Student: The target is the bacterial tRNA threonylcarbamoyladenosine biosynthesis protein TsaE: MTGILCSKGVLLQLTFSPEETERLGFELCASISKPVVVALTGDLGVGKTVFARGIAKGLGVDGRISSPSFVIMKNYKGRLPVYHIDLYRVFSLEDVPFIEDIMNSDGVVIIEWAERILDVLPEKRIDVRIEIAGDNRRRVWINDNRD

The starting design is a 94-residue minibinder: PPEELTEEQKELLEDLKDVKEQLQDALEEVEEEQGSSDPELQELKEEIREISFEEAEEEPEEADEYLEELMEQSKELISRVMLFVLPYRRRKRQ

Here is the predicted structure of the unmutated complex.
Amino acid sequence: MTGILCSKGVLLQLTFSPEETERLGFELCASISKPVVVALTGDLGVGKTVFARGIAKGLGVDGRISSPSFVIMKNYKGRLPVYHIDLYRVFSLEDVPFIEDIMNSDGVVIIEWAERILDVLPEKRIDVRIEIAGDNRRRVWINDNRD
Amino acid sequence: PPEELTEEQKELLEDLKDVKEQLQDALEEVEEEQGSSDPELQELKEEIREISFEEAEEEPEEADEYLEELMEQSKELISRVMLFVLPYRRRKRQ
């Protein structure tokens, strides 16, 4: 496994399986001790939910963790509240009237398809972009702007 | 004989059941902190308690209609519950 650490909160890593992508999400949460928004972007099927599951597991969430694409949001309780939001089917902010309130809440807010709401995302957040880099390979950029 | 639910329908049903449980838990946390006298809290608890999945499970040929109604109900309840509970869940600032 190869990873390239960029200074100032930017990290590029390659993963070679879904299990490695999940582990990367799990390892990211070692640095999460306070509420934060984690904005996930990337095409359908690249591994956003796998990464989100890693984060949730790293925060101590047990049980079934799946993308809430049809119901928009699920919440869990780990060492911080975990709000898992999937905007795949959201085309208007009217469908998510709670979105700004939840991003100011006491939890870790994991947002799949975050590019749908770029204009309302907080500046202090973690951005994770996932791209296909081969059949089972993914390229994962993590840009930590929590300051 | 009735057909079985598709895998997609089963997955949606599981998501809807997860949502019901999670909304109930969120309201119970507020109730533990604030007491049970708030009419909006009791109204939300009652509406969530009444959510039933039996029709979708027992009538696969009509499951899409029932699941669509449940999805719409769940989306509305998520918004109402979160708007109700999030004031008690503000991140603290120094």

Tutor: Every structure and outcome here comes from computational prediction, with nothing measured in an assay.

Student: The first round is L16→M/L83→K. The binder's L16 rests on the target's V71, and L83 on its P97 and F98. Does the variant show enhanced predicted affinity over the start?

Tutor: No, greatly diminished. M16 only grazes V71, K83 has no lasting contact, and neighboring binder residues lose contacts too. A charged lysine probably suits this nonpolar patch poorly, though either mutation could contribute.

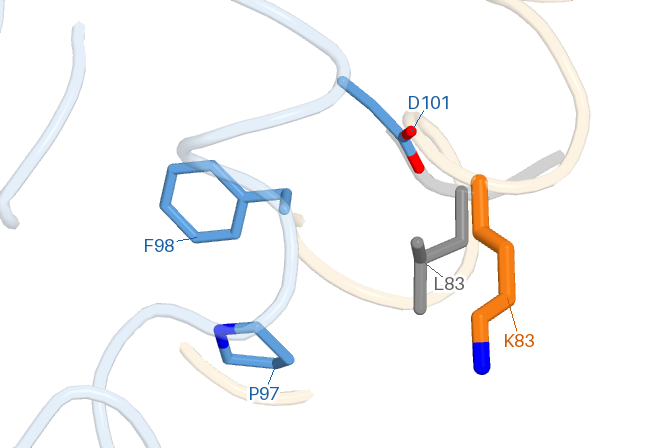
L83→K near target P97, F98 and D101, with the old side chain gray, the new one orange and target residues blue. Only one of the repeated predictions is pictured each time, with dashes for its possible hydrogen bonds; a bond that most other predictions lack is treated as absent in the text.

Student: Binder S79 lies against target P97, and L86 against target D101 and I102. Does S79→L/L86→F give better predicted affinity?

Tutor: No, far poorer. The binder can't be placed reliably, so its new contacts are unknown. Both side chains grow, which may crowd the interface.

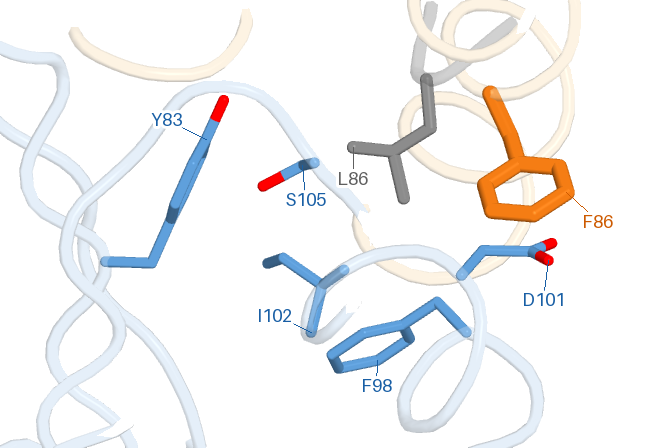
L86→F, overlaid on the earlier pose, near target F98, D101 and I102.

Student: Binder D15 forms salt bridges with target R64 and K74 and a hydrogen bond to S66, while M71 touches target F70. Would D15→R/M71→A be a stronger or a weaker candidate?

Tutor: Much weaker, the prediction suggests, with no dependable binding arrangement. Arginine plausibly repels the two positive target residues, and alanine offers F70 less surface.

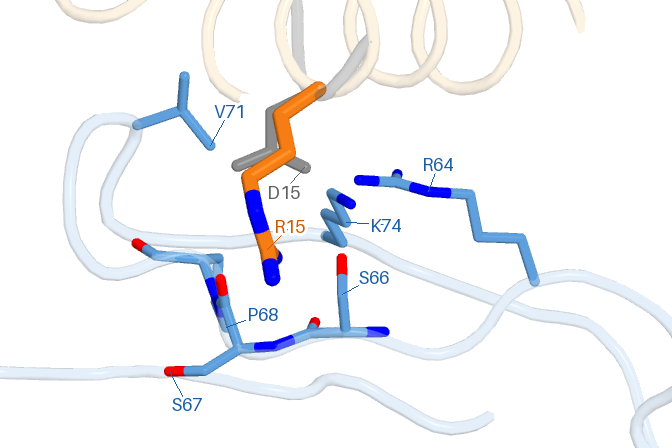
D15→R, overlaid on the earlier pose, near target R64, S66 and K74.

Student: Binder D18 also pairs with target R64 and K74, and K75 leans on target I72. Does D18→E/K75→R show enhanced modelled affinity?

Tutor: Yes, enhanced, making this the best design so far. E18 keeps both salt bridges. R75 still meets I72 and adds a hydrogen bond to the target's F70 backbone. That bond may outweigh its closeness to the target's positive R89 and the loss of binder D15's bond to S66, but neither mutation is tested alone.

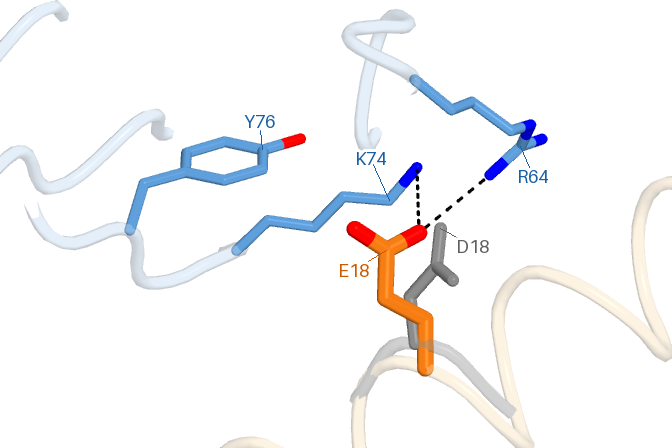
D18→E beside target R64, K74 and Y76.

Student: From that design, does I78→Y/P87→K give better computed affinity? Binder I78 sits on target M73 and F98, while P87 has no regular partner.

Tutor: No, much poorer. Y78 keeps those contacts and hydrogen-bonds to target N75, and K87 stays unengaged. But binder M82 loses M73 and F98, and binder R89 loses its backbone bond to target D106. The bulky ring may displace its neighbors.

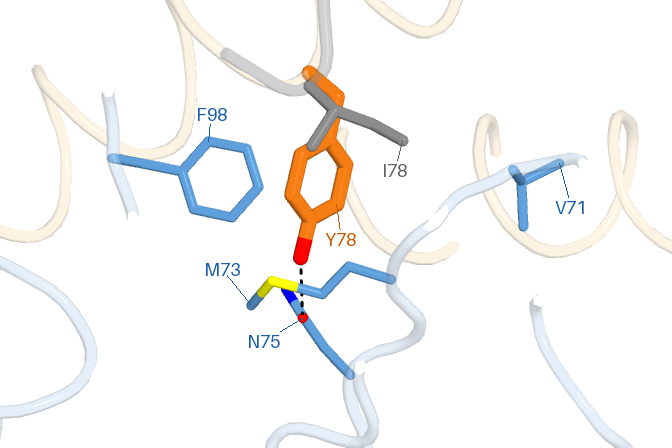
I78→Y among target M73, N75 and F98.

Student: Binder E14 pairs with target R64, and L83 covers target P97 and F98. Would E14→M/L83→H bind more strongly or more weakly?

Tutor: Far more weakly, as modelled. M14 touches R64 without the salt bridge, and H83 merely brushes target D101. Binder S79 and M82 lose contacts as well. This resembles the lysine variant, suggesting that the patch prefers leucine to a polar side chain.

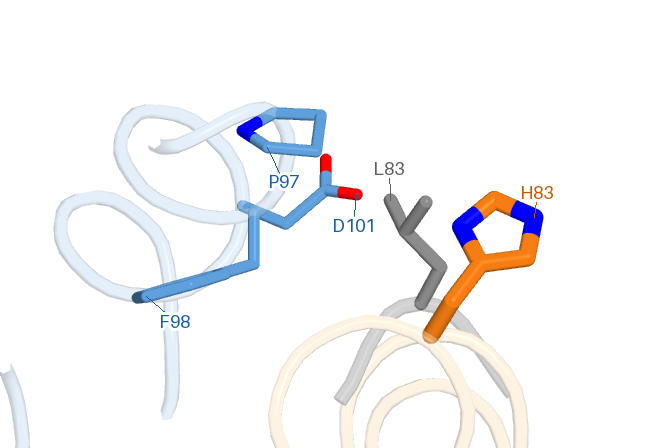
L83→H near target P97, F98 and D101.

Student: Binder E29 makes a salt bridge with target K77, and L86 meets target D101 and I102. Does E29→W/L86→Y enhance predicted affinity?

Tutor: No, it falls sharply, and no trustworthy pose emerges. Tryptophan can't keep the salt bridge, and an aromatic ring at 86 may again be too large.

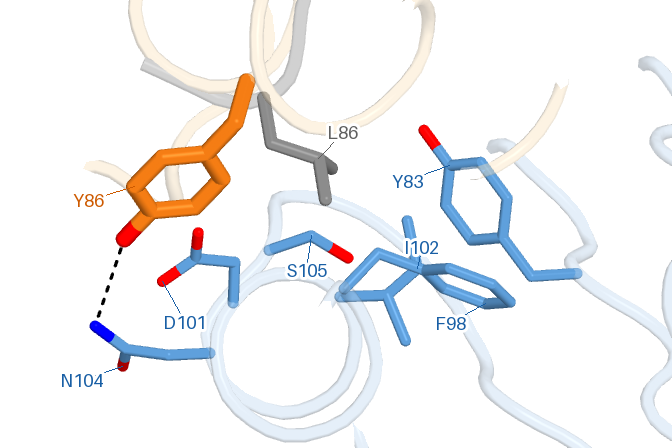
L86→Y near target F98, D101 and I102.

Student: Does D15→E/R90→K give better expected affinity? Binder D15 still pairs with target R64 and K74, while R90 skims target N104, S105 and D106.

Tutor: No, poorer. E15 shifts to target P68, F70 and V71, bonding to the backbone of the latter two, and K90 only skims N104. Binder E18 also loses its salt bridge to R64. Even with the same charge, a longer side chain seems to unsettle this network.

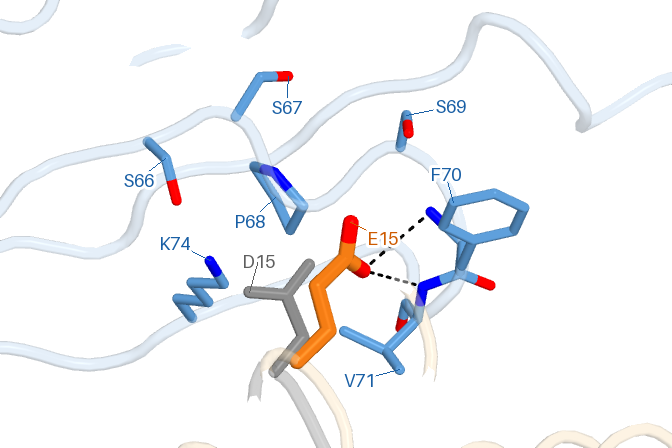
D15→E near target P68, F70, V71 and K74.

Student: Binder R75 engages the target's F70 backbone and I72, and S79 its P97. Would R75→A/S79→Y be a stronger or a weaker candidate?

Tutor: Much weaker by prediction, with its placement uncertain. Alanine can't supply arginine's hydrogen bond, and tyrosine may not fit where serine does.

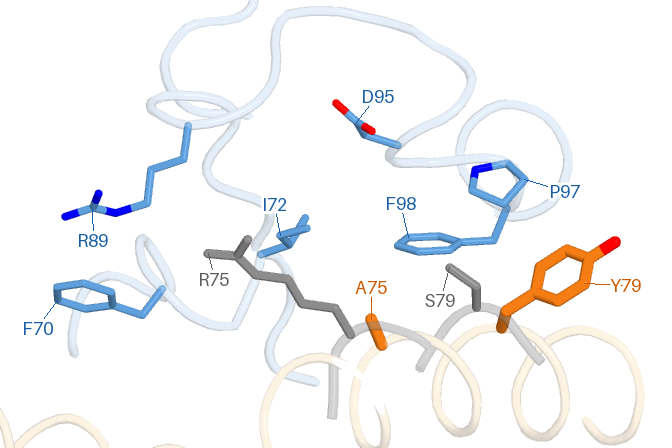
R75→A/S79→Y near target F70, I72, P97 and F98.

Student: Binder E14 has its salt bridge to target R64, and S74 makes no consistent contact. Does E14→L/S74→I show enhanced predicted affinity?

Tutor: Yes, enhanced, and both mutations carry forward. L14 lies along R64, which now pairs with binder E11. I74 still has no stable target contact. It might improve the binder's own packing, but the contacts don't establish which mutation helps.

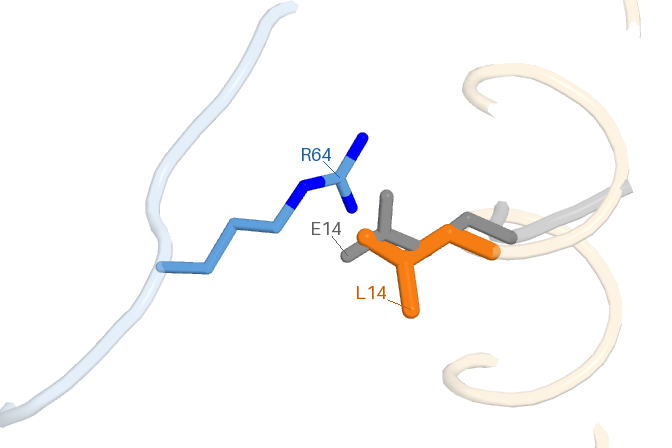
E14→L beside target R64.

Student: Binder I78 rests on target M73 and F98, and R90 lightly touches target N104 through D106. Does I78→E/R90→H give better modelled affinity than the best design so far?

Tutor: No, far poorer. Both new residues keep the same partners, though binder M82 loses target Y83, so the contacts explain little. Burying glutamate's charge against nonpolar side chains is a likely cost.

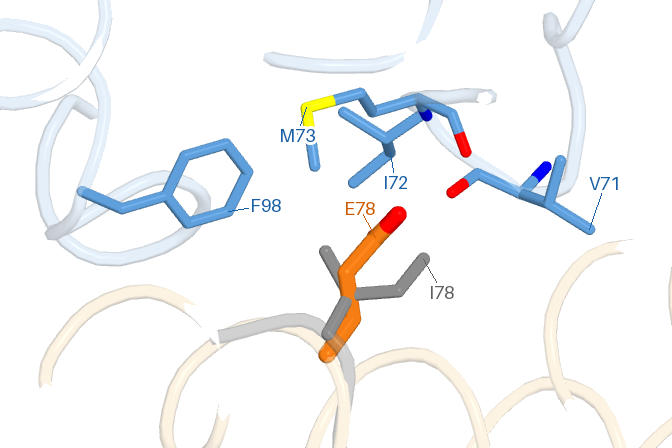
I78→E near target M73 and F98.

Student: Binder L16 now grazes target V71, while E18 bridges target R64 and K74. Would L16→R/E18→D be stronger or weaker?

Tutor: Weaker, the prediction indicates. R16 hardly reaches target F70 and V71, D18 keeps only R64, and binder V19 slips off V71. A charge beside that nonpolar surface, the shorter acid, or both could be responsible.

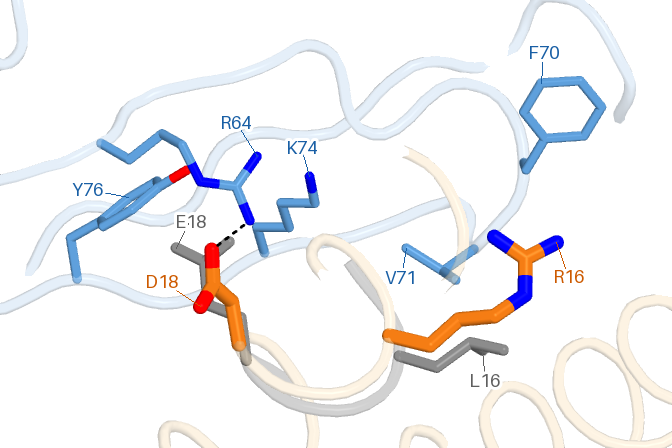
L16→R/E18→D near target R64, F70, V71 and K74.

Student: Binder L83 contacts target P97 and F98. In the binder's tail, R91 touches target P35, N104 and S105 and bonds to the backbone of M103 and S105. Does L83→Y/R91→P enhance computed affinity?

Tutor: No, it is greatly diminished. The new tyrosine finds no steady partner, and P91 retains only a touch on S105. Losing both the leucine's fit and the arginine's hydrogen bonds probably loosens this end of the interface.

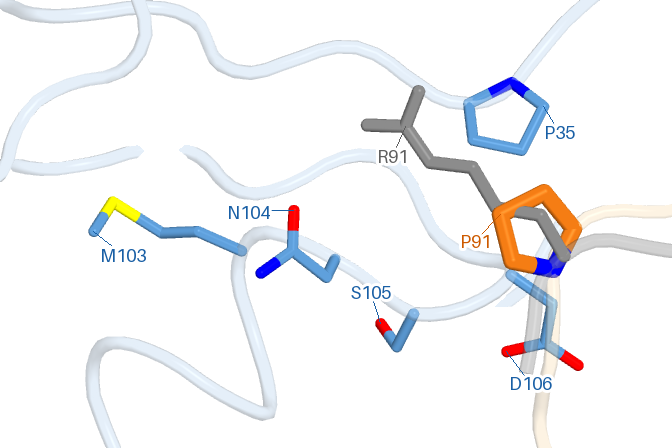
R91→P near target P35, M103, N104 and S105.

Student: Binder S79 adjoins target P97, and binder R89 hydrogen-bonds to target Y83 and the D106 backbone. Does S79→N/R89→Y give better predicted affinity?

Tutor: No, much poorer. N79 adds contact with target F98 and a bond to the D95 backbone. Y89 still touches D106 but makes neither hydrogen bond, and binder R91 loses several contacts. The gains apparently can't offset a disturbed tail.

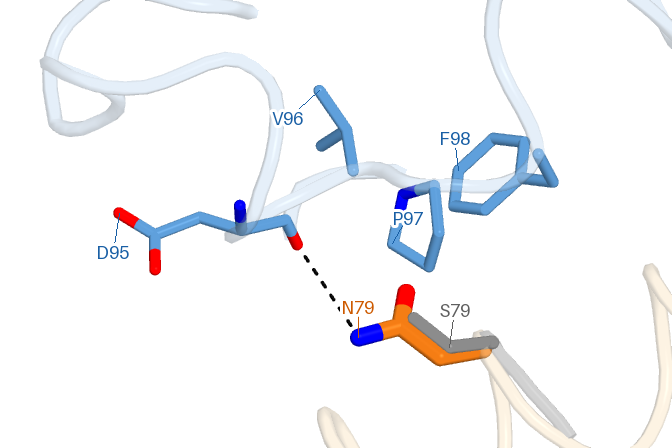
S79→N near target D95, P97 and F98.

Student: Binder E11 pairs with target R64, and R75 holds target F70 and I72. Would E11→Q/R75→E be a stronger or a weaker candidate?

Tutor: Far weaker in the prediction, which settles on no reliable pose. Glutamine gives up the salt bridge, and glutamate can't donate arginine's hydrogen bond, so either loss may matter.

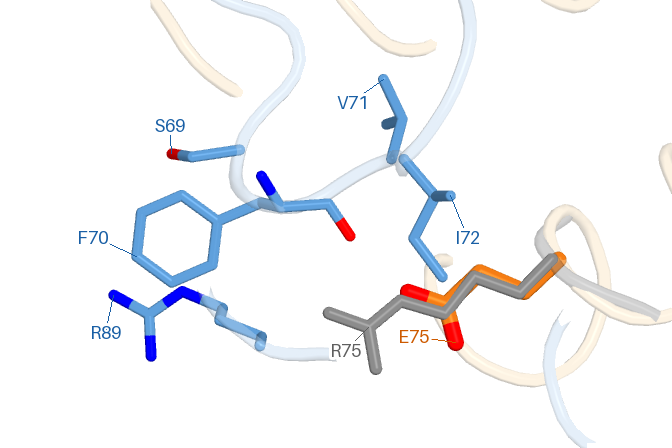
R75→E, overlaid on the earlier pose, near target F70, I72 and R89.

Student: Binder E18 bridges target R64 and K74, and V19 nestles against target V71. Does E18→N/V19→A show enhanced modelled affinity?

Tutor: No, it drops steeply, and the complex is too uncertain to read contacts from. Presumably, removing a charge while trimming a nonpolar contact leaves the first helix too little grip.

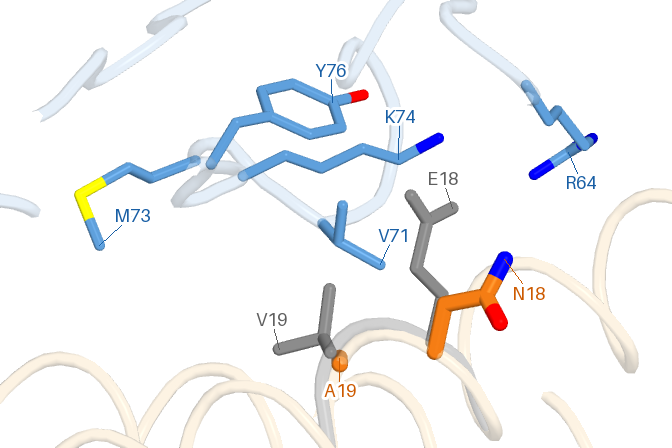
E18→N/V19→A, overlaid on the earlier pose, near target R64, V71 and K74.

Student: Binder A26 just reaches target N75, while M71 lies on target F70. Does A26→L/M71→V give better expected affinity?

Tutor: Yes, better, so this becomes the best design so far. L26 settles against N75, although V71 only brushes F70. The binder's L16 and I74 now press on the target's V71, and M82 reaches target I102. Together the mutations may let the helices seat more snugly.

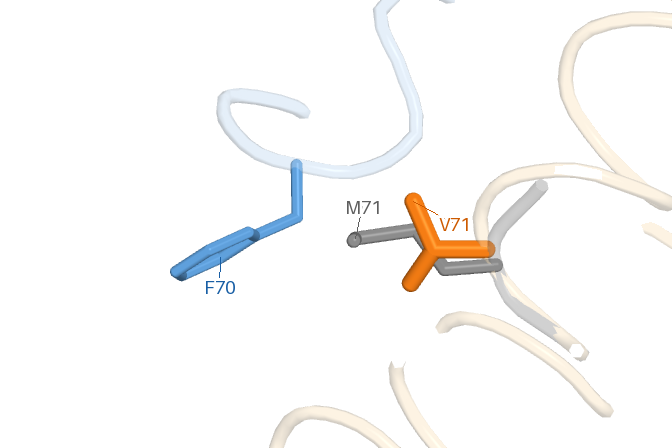
M71→V beside target F70.

Student: Binder L14 lies along target R64, and E18 pairs with target R64 and K74. Would L14→Q/E18→D be stronger or weaker?

Tutor: Neither; predicted binding seems equivalent, so the mutations aren't kept. Q14 still touches R64. D18 loses K74, while binder D15 regains its bond to target S66, perhaps compensating. The shorter acid is tolerable here, which hints that R16 is the greater problem in L16→R/E18→D.

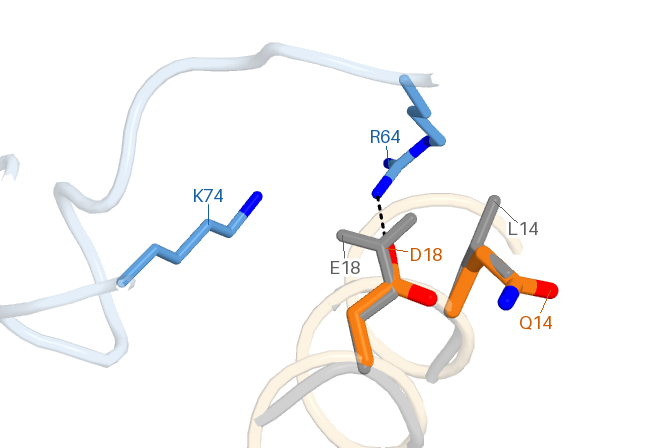
L14→Q/E18→D near target R64 and K74.

Student: Which design comes out best overall?

Tutor: The one carrying E14→L/D18→E/A26→L/M71→V/S74→I/K75→R. Its interface is confidently modelled, and it is predicted to bind far better than the start: PPEELTEEQKELLLDLKEVKEQLQDLLEEVEEEQGSSDPELQELKEEIREISFEEAEEEPEEADEYLEELVEQIRELISRVMLFVLPYRRRKRQ

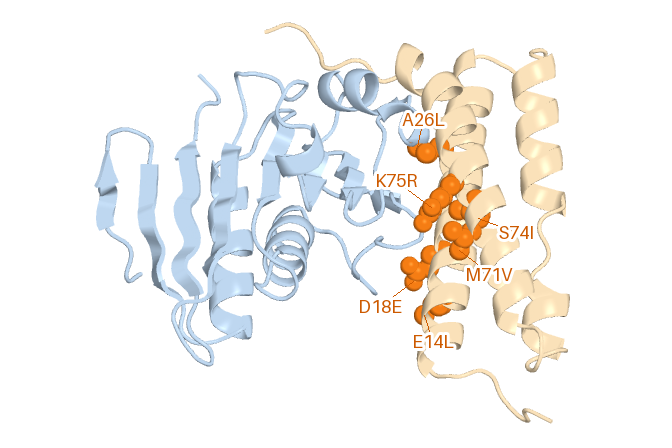
The final complex, with the target pale blue, the binder pale orange and side chains that differ from the start as orange spheres.

Student: So what does this target want from a binder?

Tutor: The mutations come in pairs, so preferences at single positions are inferences. On the binder's first helix, the predictions favor acids at 11, 15 and 18 facing the target's R64 and K74, with aspartate at 15 and either acid at 18, plus E29 facing target K77. Nonpolar L12, L16 and V19 cover target F70 and V71, and leucine at 26 reaches target N75. Position 14 needs no charge.

On the fourth helix, they favor nonpolar, nonaromatic side chains at 74, 78, 82, 83 and 86, against the target surface around V71, M73, P97, F98 and I102, with a small serine at 79. Valine suffices at binder position 71. Arginines at binder positions 75, 89 and 91 supply hydrogen bonds, largely to the target's backbone.

The predictions argue against charges at 16, 78 or 83, aromatic rings at 78, 83 or 86, larger residues at 79, and giving up those arginines or the acids at 15 and 18.